The binding site on the Hpt protein from Alphaproteobacteria poses a problem of mixed chemistry. Methionine, leucine and valine side chains lie among acidic and other polar groups on a mostly helical surface, so a binder has to cover the nonpolar parts without stranding the charges beside them.

Target sequence: MRGSNHAKLFEERDVSVGPTPVDLKHLSRQTMGDQALALEVLGMFRRQTEGLGERIRTSDLQSRREMAHALVGSARGVGAMEIAACAAGIEKEPADEESIMRLVSLIHEANEFISELS

Starting minibinder, 85 residues: MSEKEKLEEIKKEILKSPLKPLEKAQKIAEEVDKFGASEEEIREAIKEMFKNGISRKFIFAGFAGGSSEEIAEKAEKILKEIEAQ

A model of the two together, with the target as the first chain:
Amino acid sequence: MRGSNHAKLFEERDVSVGPTPVDLKHLSRQTMGDQALALEVLGMFRRQTEGLGERIRTSDLQSRREMAHALVGSARGVGAMEIAACAAGIEKEPADEESIMRLVSLIHEANEFISELS
Amino acid sequence: MSEKEKLEEIKKEILKSPLKPLEKAQKIAEEVDKFGASEEEIREAIKEMFKNGISRKFIFAGFAGGSSEEIAEKAEKILKEIEAQ
Repeated sequence: MRGSNHAKLFEERDVSVGPTPVDLKHLSRQTMGDQALALEVLGMFRRQTEGLGERIRTSDLQSRREMAHALVGSARGVGAMEIAACAAGIEKEPADEESIMRLVSLIHEANEFISELS
Repeated sequence: MSEKEKLEEIKKEILKSPLKPLEKAQKIAEEVDKFGASEEEIREAIKEMFKNGISRKFIFAGFAGGSSEEIAEKAEKILKEIEAQ
């Protein structure tokens, strides 16, 4: 089902679909409707987040805050709002292992979704 | 070296790098955000990116993905001001 719904990134979507890992309307606004630029943004996000949750988990608290801070911005840029919210929480409480494990799962889901768009 | 001088040096290094335009814009936005840059410093960064051939779309997307919401909103305002001139 997912592949057939993404023939064009910015076509209108059925509102009955539950939340997606990436909000494509938001991404369209952030890239001024430029589909090639949106694909570049998604590609940068995928490269940035590959293995990032595990790197955050194995880092000291200050490094966790810095990596989480950077992730908030990039996640908002692509429309990955659950990732952005989770990363913001980790920035405030970097010792919260449960939130870090949730972040690992969210990143995996978003990157699976992104891989289906290309 | 002052924080402003450090930010200027970092921006110049990023602009000289072999990175693609979007990557340059996002990394500059990250440094601008990290330094807590003023509106004037954001404007200077945007003008330097234009001077180095980075288009408005890449600058806008770079700030959206590389900086806090507050910094990205200021950058958007500045980009609109420059377009209106």

All structures and effects on binding described here were computed by structure prediction, and none was measured.

The starting binder met the target with two helices. From helix 2, L22, E23 and Q26 gathered around the target's M44. From helix 4, R56, K57 and F60 covered the target's loop residue M32, while F58 and A61 lay against its L37. Each variant was made from, and compared with, the best design up to that point, called the parent sequence.

## Variant 1: position 22

Mutating L to M at position 22 decreased predicted affinity. The leucine, in helix 2, had rested against the target's L37, E40, V41 and M44, whereas the methionine variant could not be placed reliably. Both residues are nonpolar, so the branched shape of leucine may have mattered.

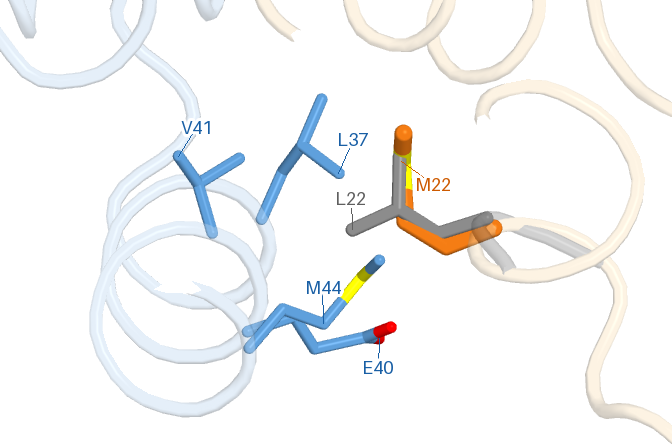
L to M at position 22, overlaid on the parent's pose, with the old side chain gray, the new one orange and target residues L37, E40, V41 and M44 blue. Each close-up shows one of several predicted models, with close polar atoms joined by dashes; only those that persist from model to model count as bonds in the text.

## Variant 2: position 57

For K to N at position 57, the predicted effect was negative. This helix 4 lysine had lain against the target's M32 and formed a salt bridge with its D34. No dependable pose emerged, but a short, neutral asparagine could not have supplied that charge pair.

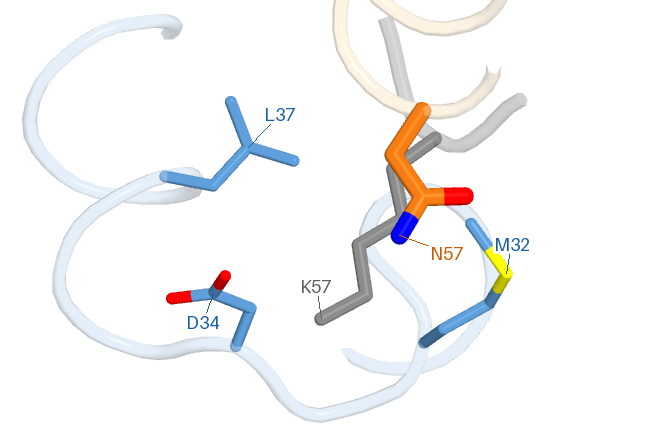
K to N at position 57, with target residues M32, D34 and L37.

## Variant 3: position 64

Changing A to Q at position 64 left predicted affinity about the same, and the parent sequence was kept. The alanine, in helix 4, had only grazed the target's Q30, G73 and G77, so there was perhaps little to lose. The glutamine's placement was uncertain.

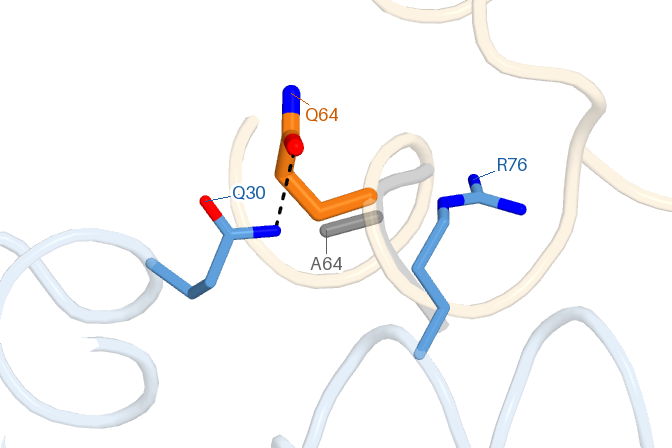
A to Q at position 64, with target residues Q30 and R76.

## Variant 4: positions 57 and 65

The combination of K to R at position 57 and G to D at position 65 was inferior by the score. In the parent, K57 had paired with the target's D34, and G65 had made a backbone-to-backbone hydrogen bond with its S74. Arginine preserves the positive charge, which casts suspicion on the aspartate, but the mutations were not separated and the pose was unresolved.

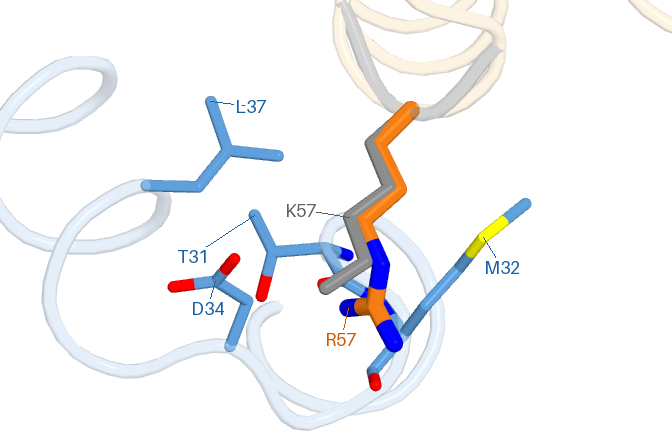
K to R at position 57, overlaid on the parent's pose, with target residues T31, M32, D34 and L37.

## Variant 5: position 57

Predicted affinity decreased with K to F at position 57. An aromatic ring could in principle cover the target's M32 as the lysine had, but it offers no charge to D34. Without a trustworthy pose, this explanation remained an inference.

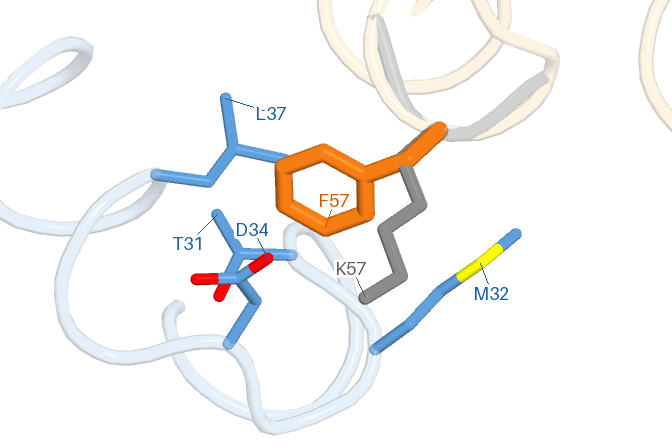
K to F at position 57, overlaid on the parent's pose, with target residues T31, M32, D34 and L37.

## Variant 6: position 58

Mutating F to R at position 58 greatly increased predicted affinity, and this variant became the parent sequence. The arginine, in helix 4, kept the phenylalanine's contact with the target's L37 and added a salt bridge to its E40. Elsewhere, the binder's Q26 gained a hydrogen bond to the target's Q48. A long side chain with a polar tip probably suited this border between nonpolar and acidic surface better than a ring did.

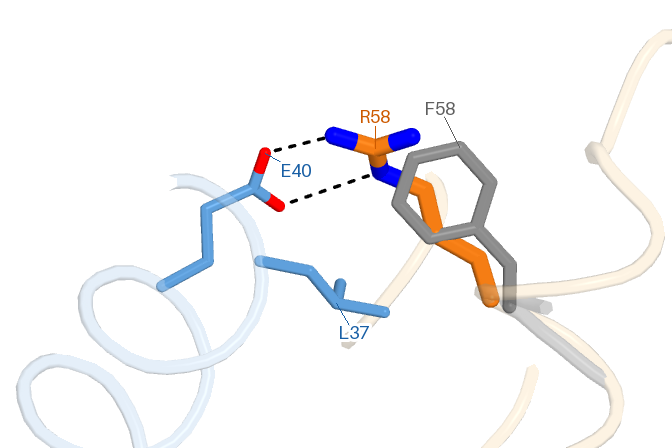
F to R at position 58, with target residues L37 and E40.

## Variant 7: position 65

With G to N at position 65, the predicted effect was negative. The asparagine, in helix 4, retained the backbone bond to the target's S74, touched its G77 and hydrogen bonded to the backbone of its V78, while the binder's Q26 lost its bond to the target's Q48. The added contacts may not have repaid the cost of stripping water from an amide in largely nonpolar surroundings.

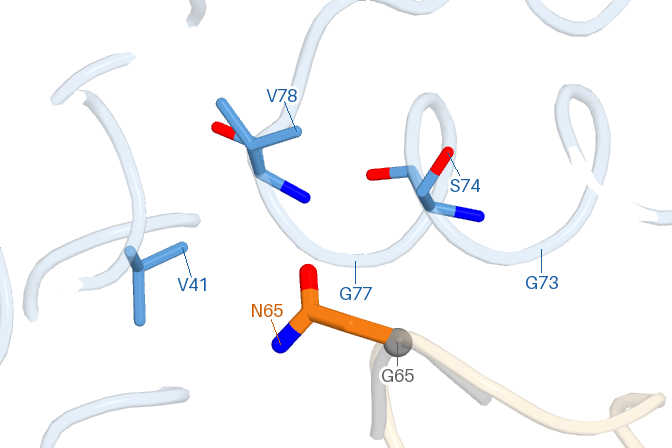
G to N at position 65, with target residues V41, G73, S74, G77 and V78.

## Variant 8: position 22

Changing L to D at position 22 sharply decreased predicted affinity. In this parent the leucine had contacted the target's E40, V41 and M44. The variant had no reliable pose, but aspartate would presumably have removed that nonpolar cover and brought a like charge close to E40.

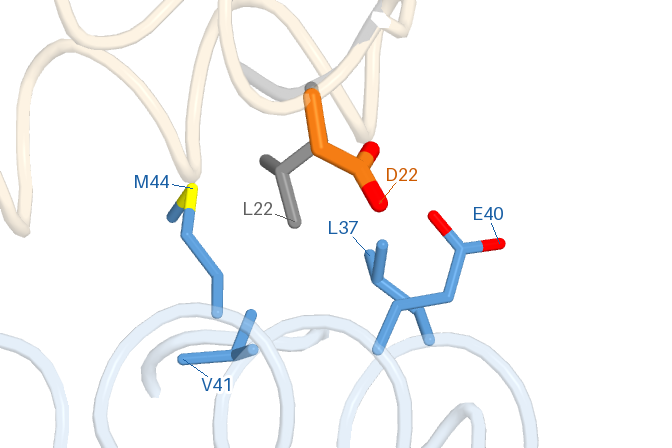
L to D at position 22, overlaid on the parent's pose, with target residues L37, E40, V41 and M44.

## Variant 9: position 57

The variant with K to V at position 57 was far inferior by the score. Its position on the target was uncertain. Valine is short and uncharged, so it probably lacked the lysine's reach across the target's M32 as well as its attraction to D34.

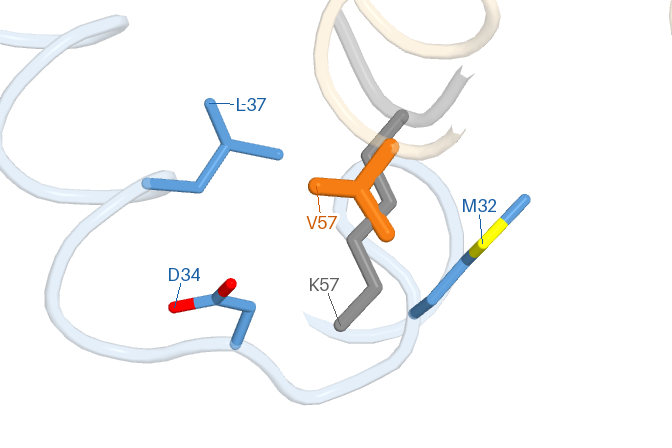
K to V at position 57, with target residues M32, D34 and L37.

## Variant 10: position 65

For G to M at position 65, the predicted effect was positive, and the mutation joined R58 in the parent sequence. Methionine preserved the glycine's backbone bond to the target's S74 and settled against its V41, M44, S74, G77 and V78. A flexible, nonpolar side chain apparently filled space that glycine had left empty, without the burial cost of an amide.

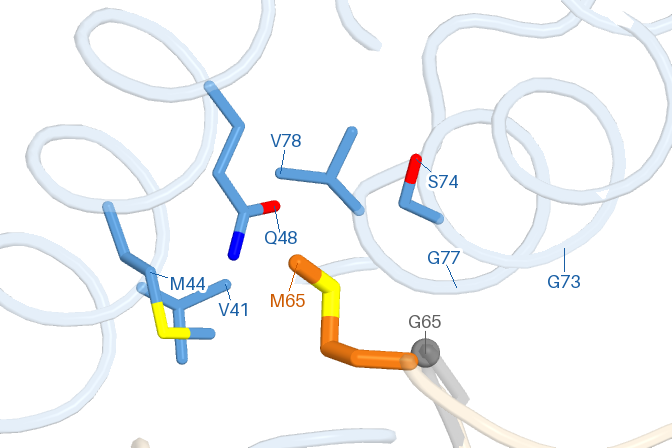
G to M at position 65, with target residues V41, M44, Q48, G73, S74, G77 and V78.

## Variant 11: position 57

Mutating K to L at position 57 caused a large decrease in predicted affinity. Leucine still touched the target's M32, but both the packing and the salt bridge with D34 were gone. This suggested that nonpolar contact with the target's loop was not enough.

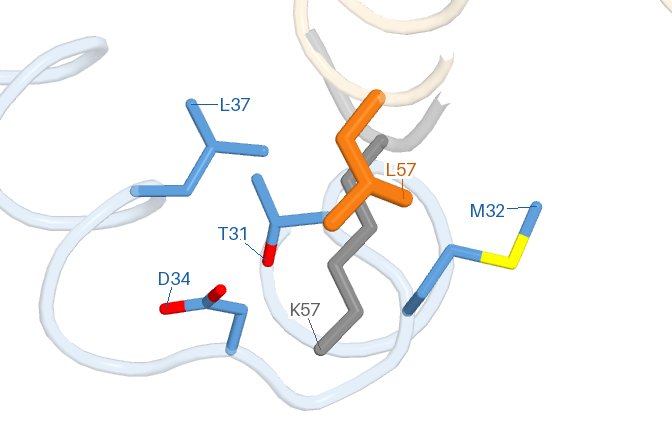
K to L at position 57, with target residues T31, M32, D34 and L37.

## Variant 12: position 65

The predicted effect of M to R at position 65 was strongly negative. Arginine reached the target's V41 and S74 but gave up M44, G77, V78 and the backbone hydrogen bond. The binder's Q26 also lost its bond to the target's Q48. A charged group was probably hard to accommodate in this nonpolar patch.

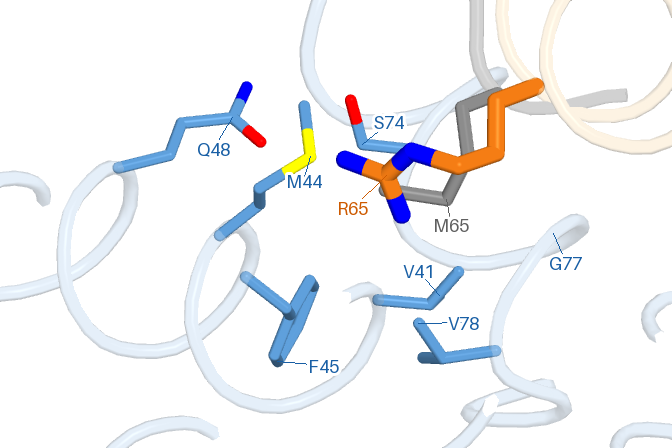
M to R at position 65, with target residues V41, M44, F45, Q48, S74, G77 and V78.

## Variant 13: positions 57 and 65

Together, K to N at position 57 and M to F at position 65 were far inferior by the score. Asparagine touched the target's M32 but lost D34. Phenylalanine kept the backbone bond and most of the methionine's contacts, exchanging the target's G77 for F45. The asparagine had been unfavorable by itself in an earlier parent, so the phenylalanine's own effect could not be judged.

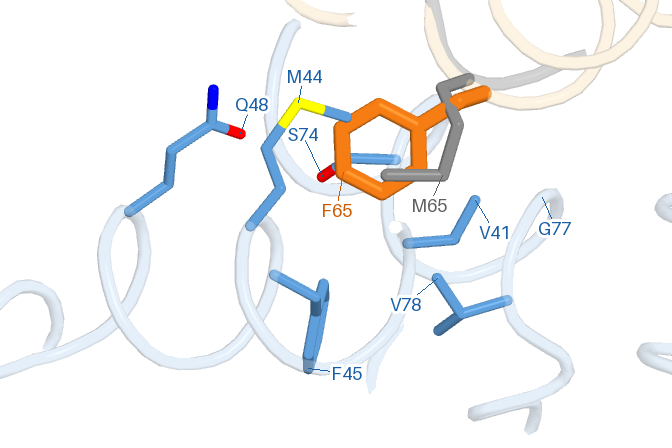
M to F at position 65, with target residues V41, M44, F45, Q48, S74, G77 and V78.

## Variant 14: position 26

Changing Q to K at position 26 had an essentially neutral predicted effect, and the parent sequence kept its glutamine. Lysine, in helix 2, still lay on the target's M44 but made no hydrogen bond to Q48. That bond therefore seemed to contribute little by itself.

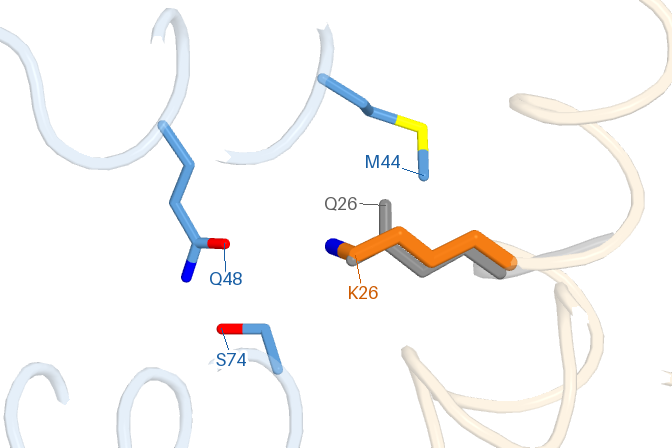
Q to K at position 26, with target residues M44, Q48 and S74.

## Variant 15: position 57

With K to Y at position 57, predicted affinity decreased steeply. No convincing pose was obtained. Tyrosine can donate a hydrogen bond, but it cannot reproduce the lysine's salt bridge to the target's D34, the likely shortcoming of the other uncharged replacements too.

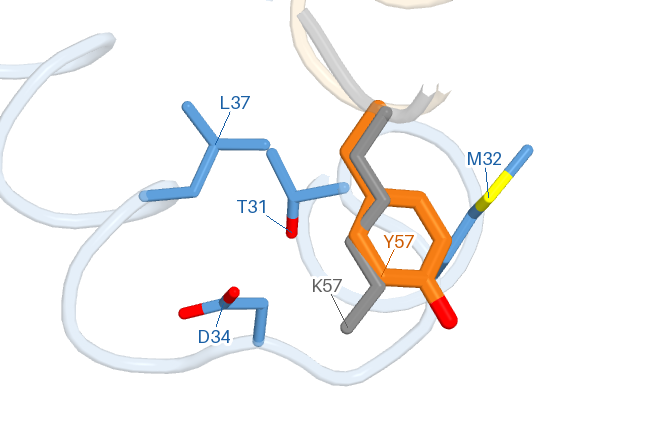
K to Y at position 57, overlaid on the parent's pose, with target residues T31, M32, D34 and L37.

## Variant 16: positions 57 and 58

Pairing K to R at position 57 with R to K at position 58 left predicted affinity roughly unchanged, and neither was carried forward. R57 maintained the contact with the target's M32 and the salt bridge to D34. K58 stayed on the target's L37 without bridging to E40, and the binder's L22 regained contact with L37. Either positive residue appeared workable at position 57, although the two mutations could have offset each other.

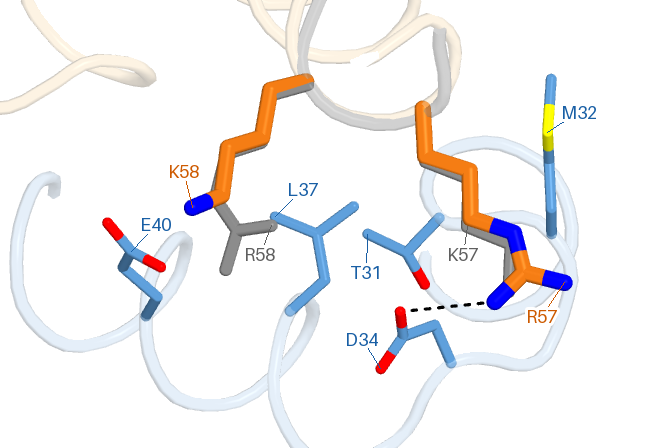
K to R at position 57 and R to K at position 58, with target residues T31, M32, D34, L37 and E40.

## Variant 17: position 58

Mutating R to P at position 58 decreased predicted affinity. Proline only brushed the target's L37, and the salt bridge to E40 disappeared. Because it lacks a backbone amide hydrogen, proline may also have strained helix 4.

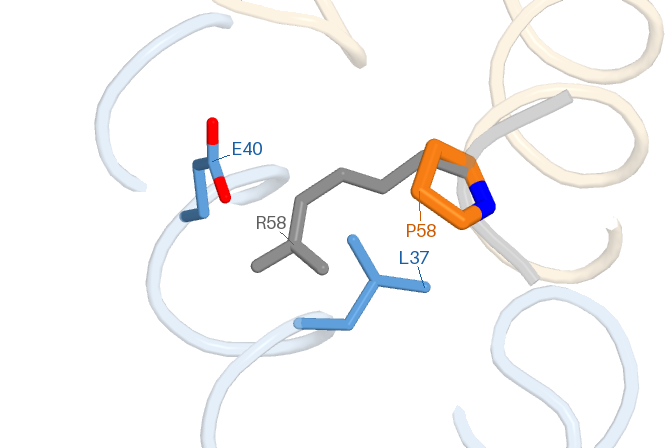
R to P at position 58, with target residues L37 and E40.

## Variant 18: positions 30 and 58

The variant combining E to M at position 30 and R to Q at position 58 was superior by the score, and both mutations were kept. In helix 2, E30 had made no steady contact, and M30 only skimmed the target's A70. Q58 lost the salt bridge and lightly touched the target's L37 and E40, while the binder's L22 again lay against L37. These contacts did not readily explain the gain, and neither mutation could be credited alone.

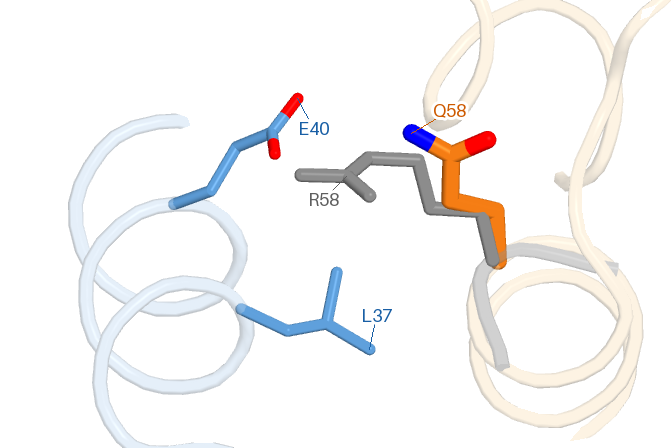
R to Q at position 58, with target residues L37 and E40.

## The resulting design

Variant 18 ranked highest overall: MSEKEKLEEIKKEILKSPLKPLEKAQKIAMEVDKFGASEEEIREAIKEMFKNGISRKQIFAGFAMGSSEEIAEKAEKILKEIEAQ

It was far superior to the start by the score, with a confidently predicted interface. It carried E to M at position 30, F to Q at position 58 and G to M at position 65. In this complex the binder's A64 also rested on the target's Q30, and E69, in binder helix 5, formed a salt bridge with the target's R76.

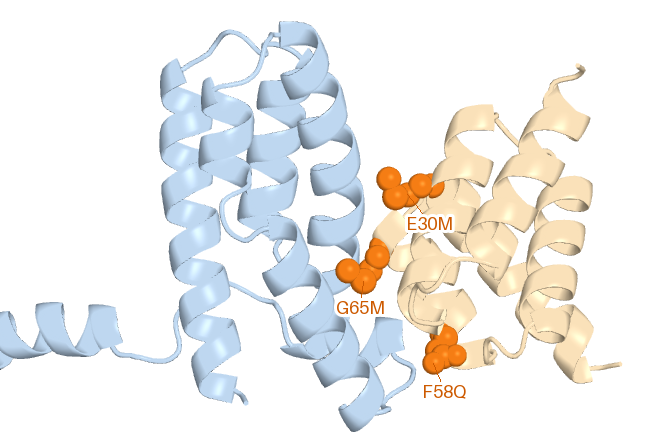
The whole final complex, with the target pale blue, the binder pale orange and the side chains that differ from the start as orange spheres.

## What the target wants from a binder

The predictions favor an interface carried by binder positions 22, 57 and 65. At 22 they favor leucine, over methionine or aspartate, against the target's L37, V41 and M44. At 57 they favor a long, positive side chain that crosses the target's M32 and pairs with D34, meaning lysine or possibly arginine. Every uncharged replacement there decreased predicted affinity. At 65 they favor methionine, which fills the nonpolar patch around the target's V41 and M44 while keeping the backbone bond to S74, and they weigh against polar or charged side chains.

The neighboring positions appear more forgiving. Position 26 accepted glutamine or lysine. At 58 the predictions favor a long polar residue over phenylalanine or proline, without requiring a salt bridge to the target's E40.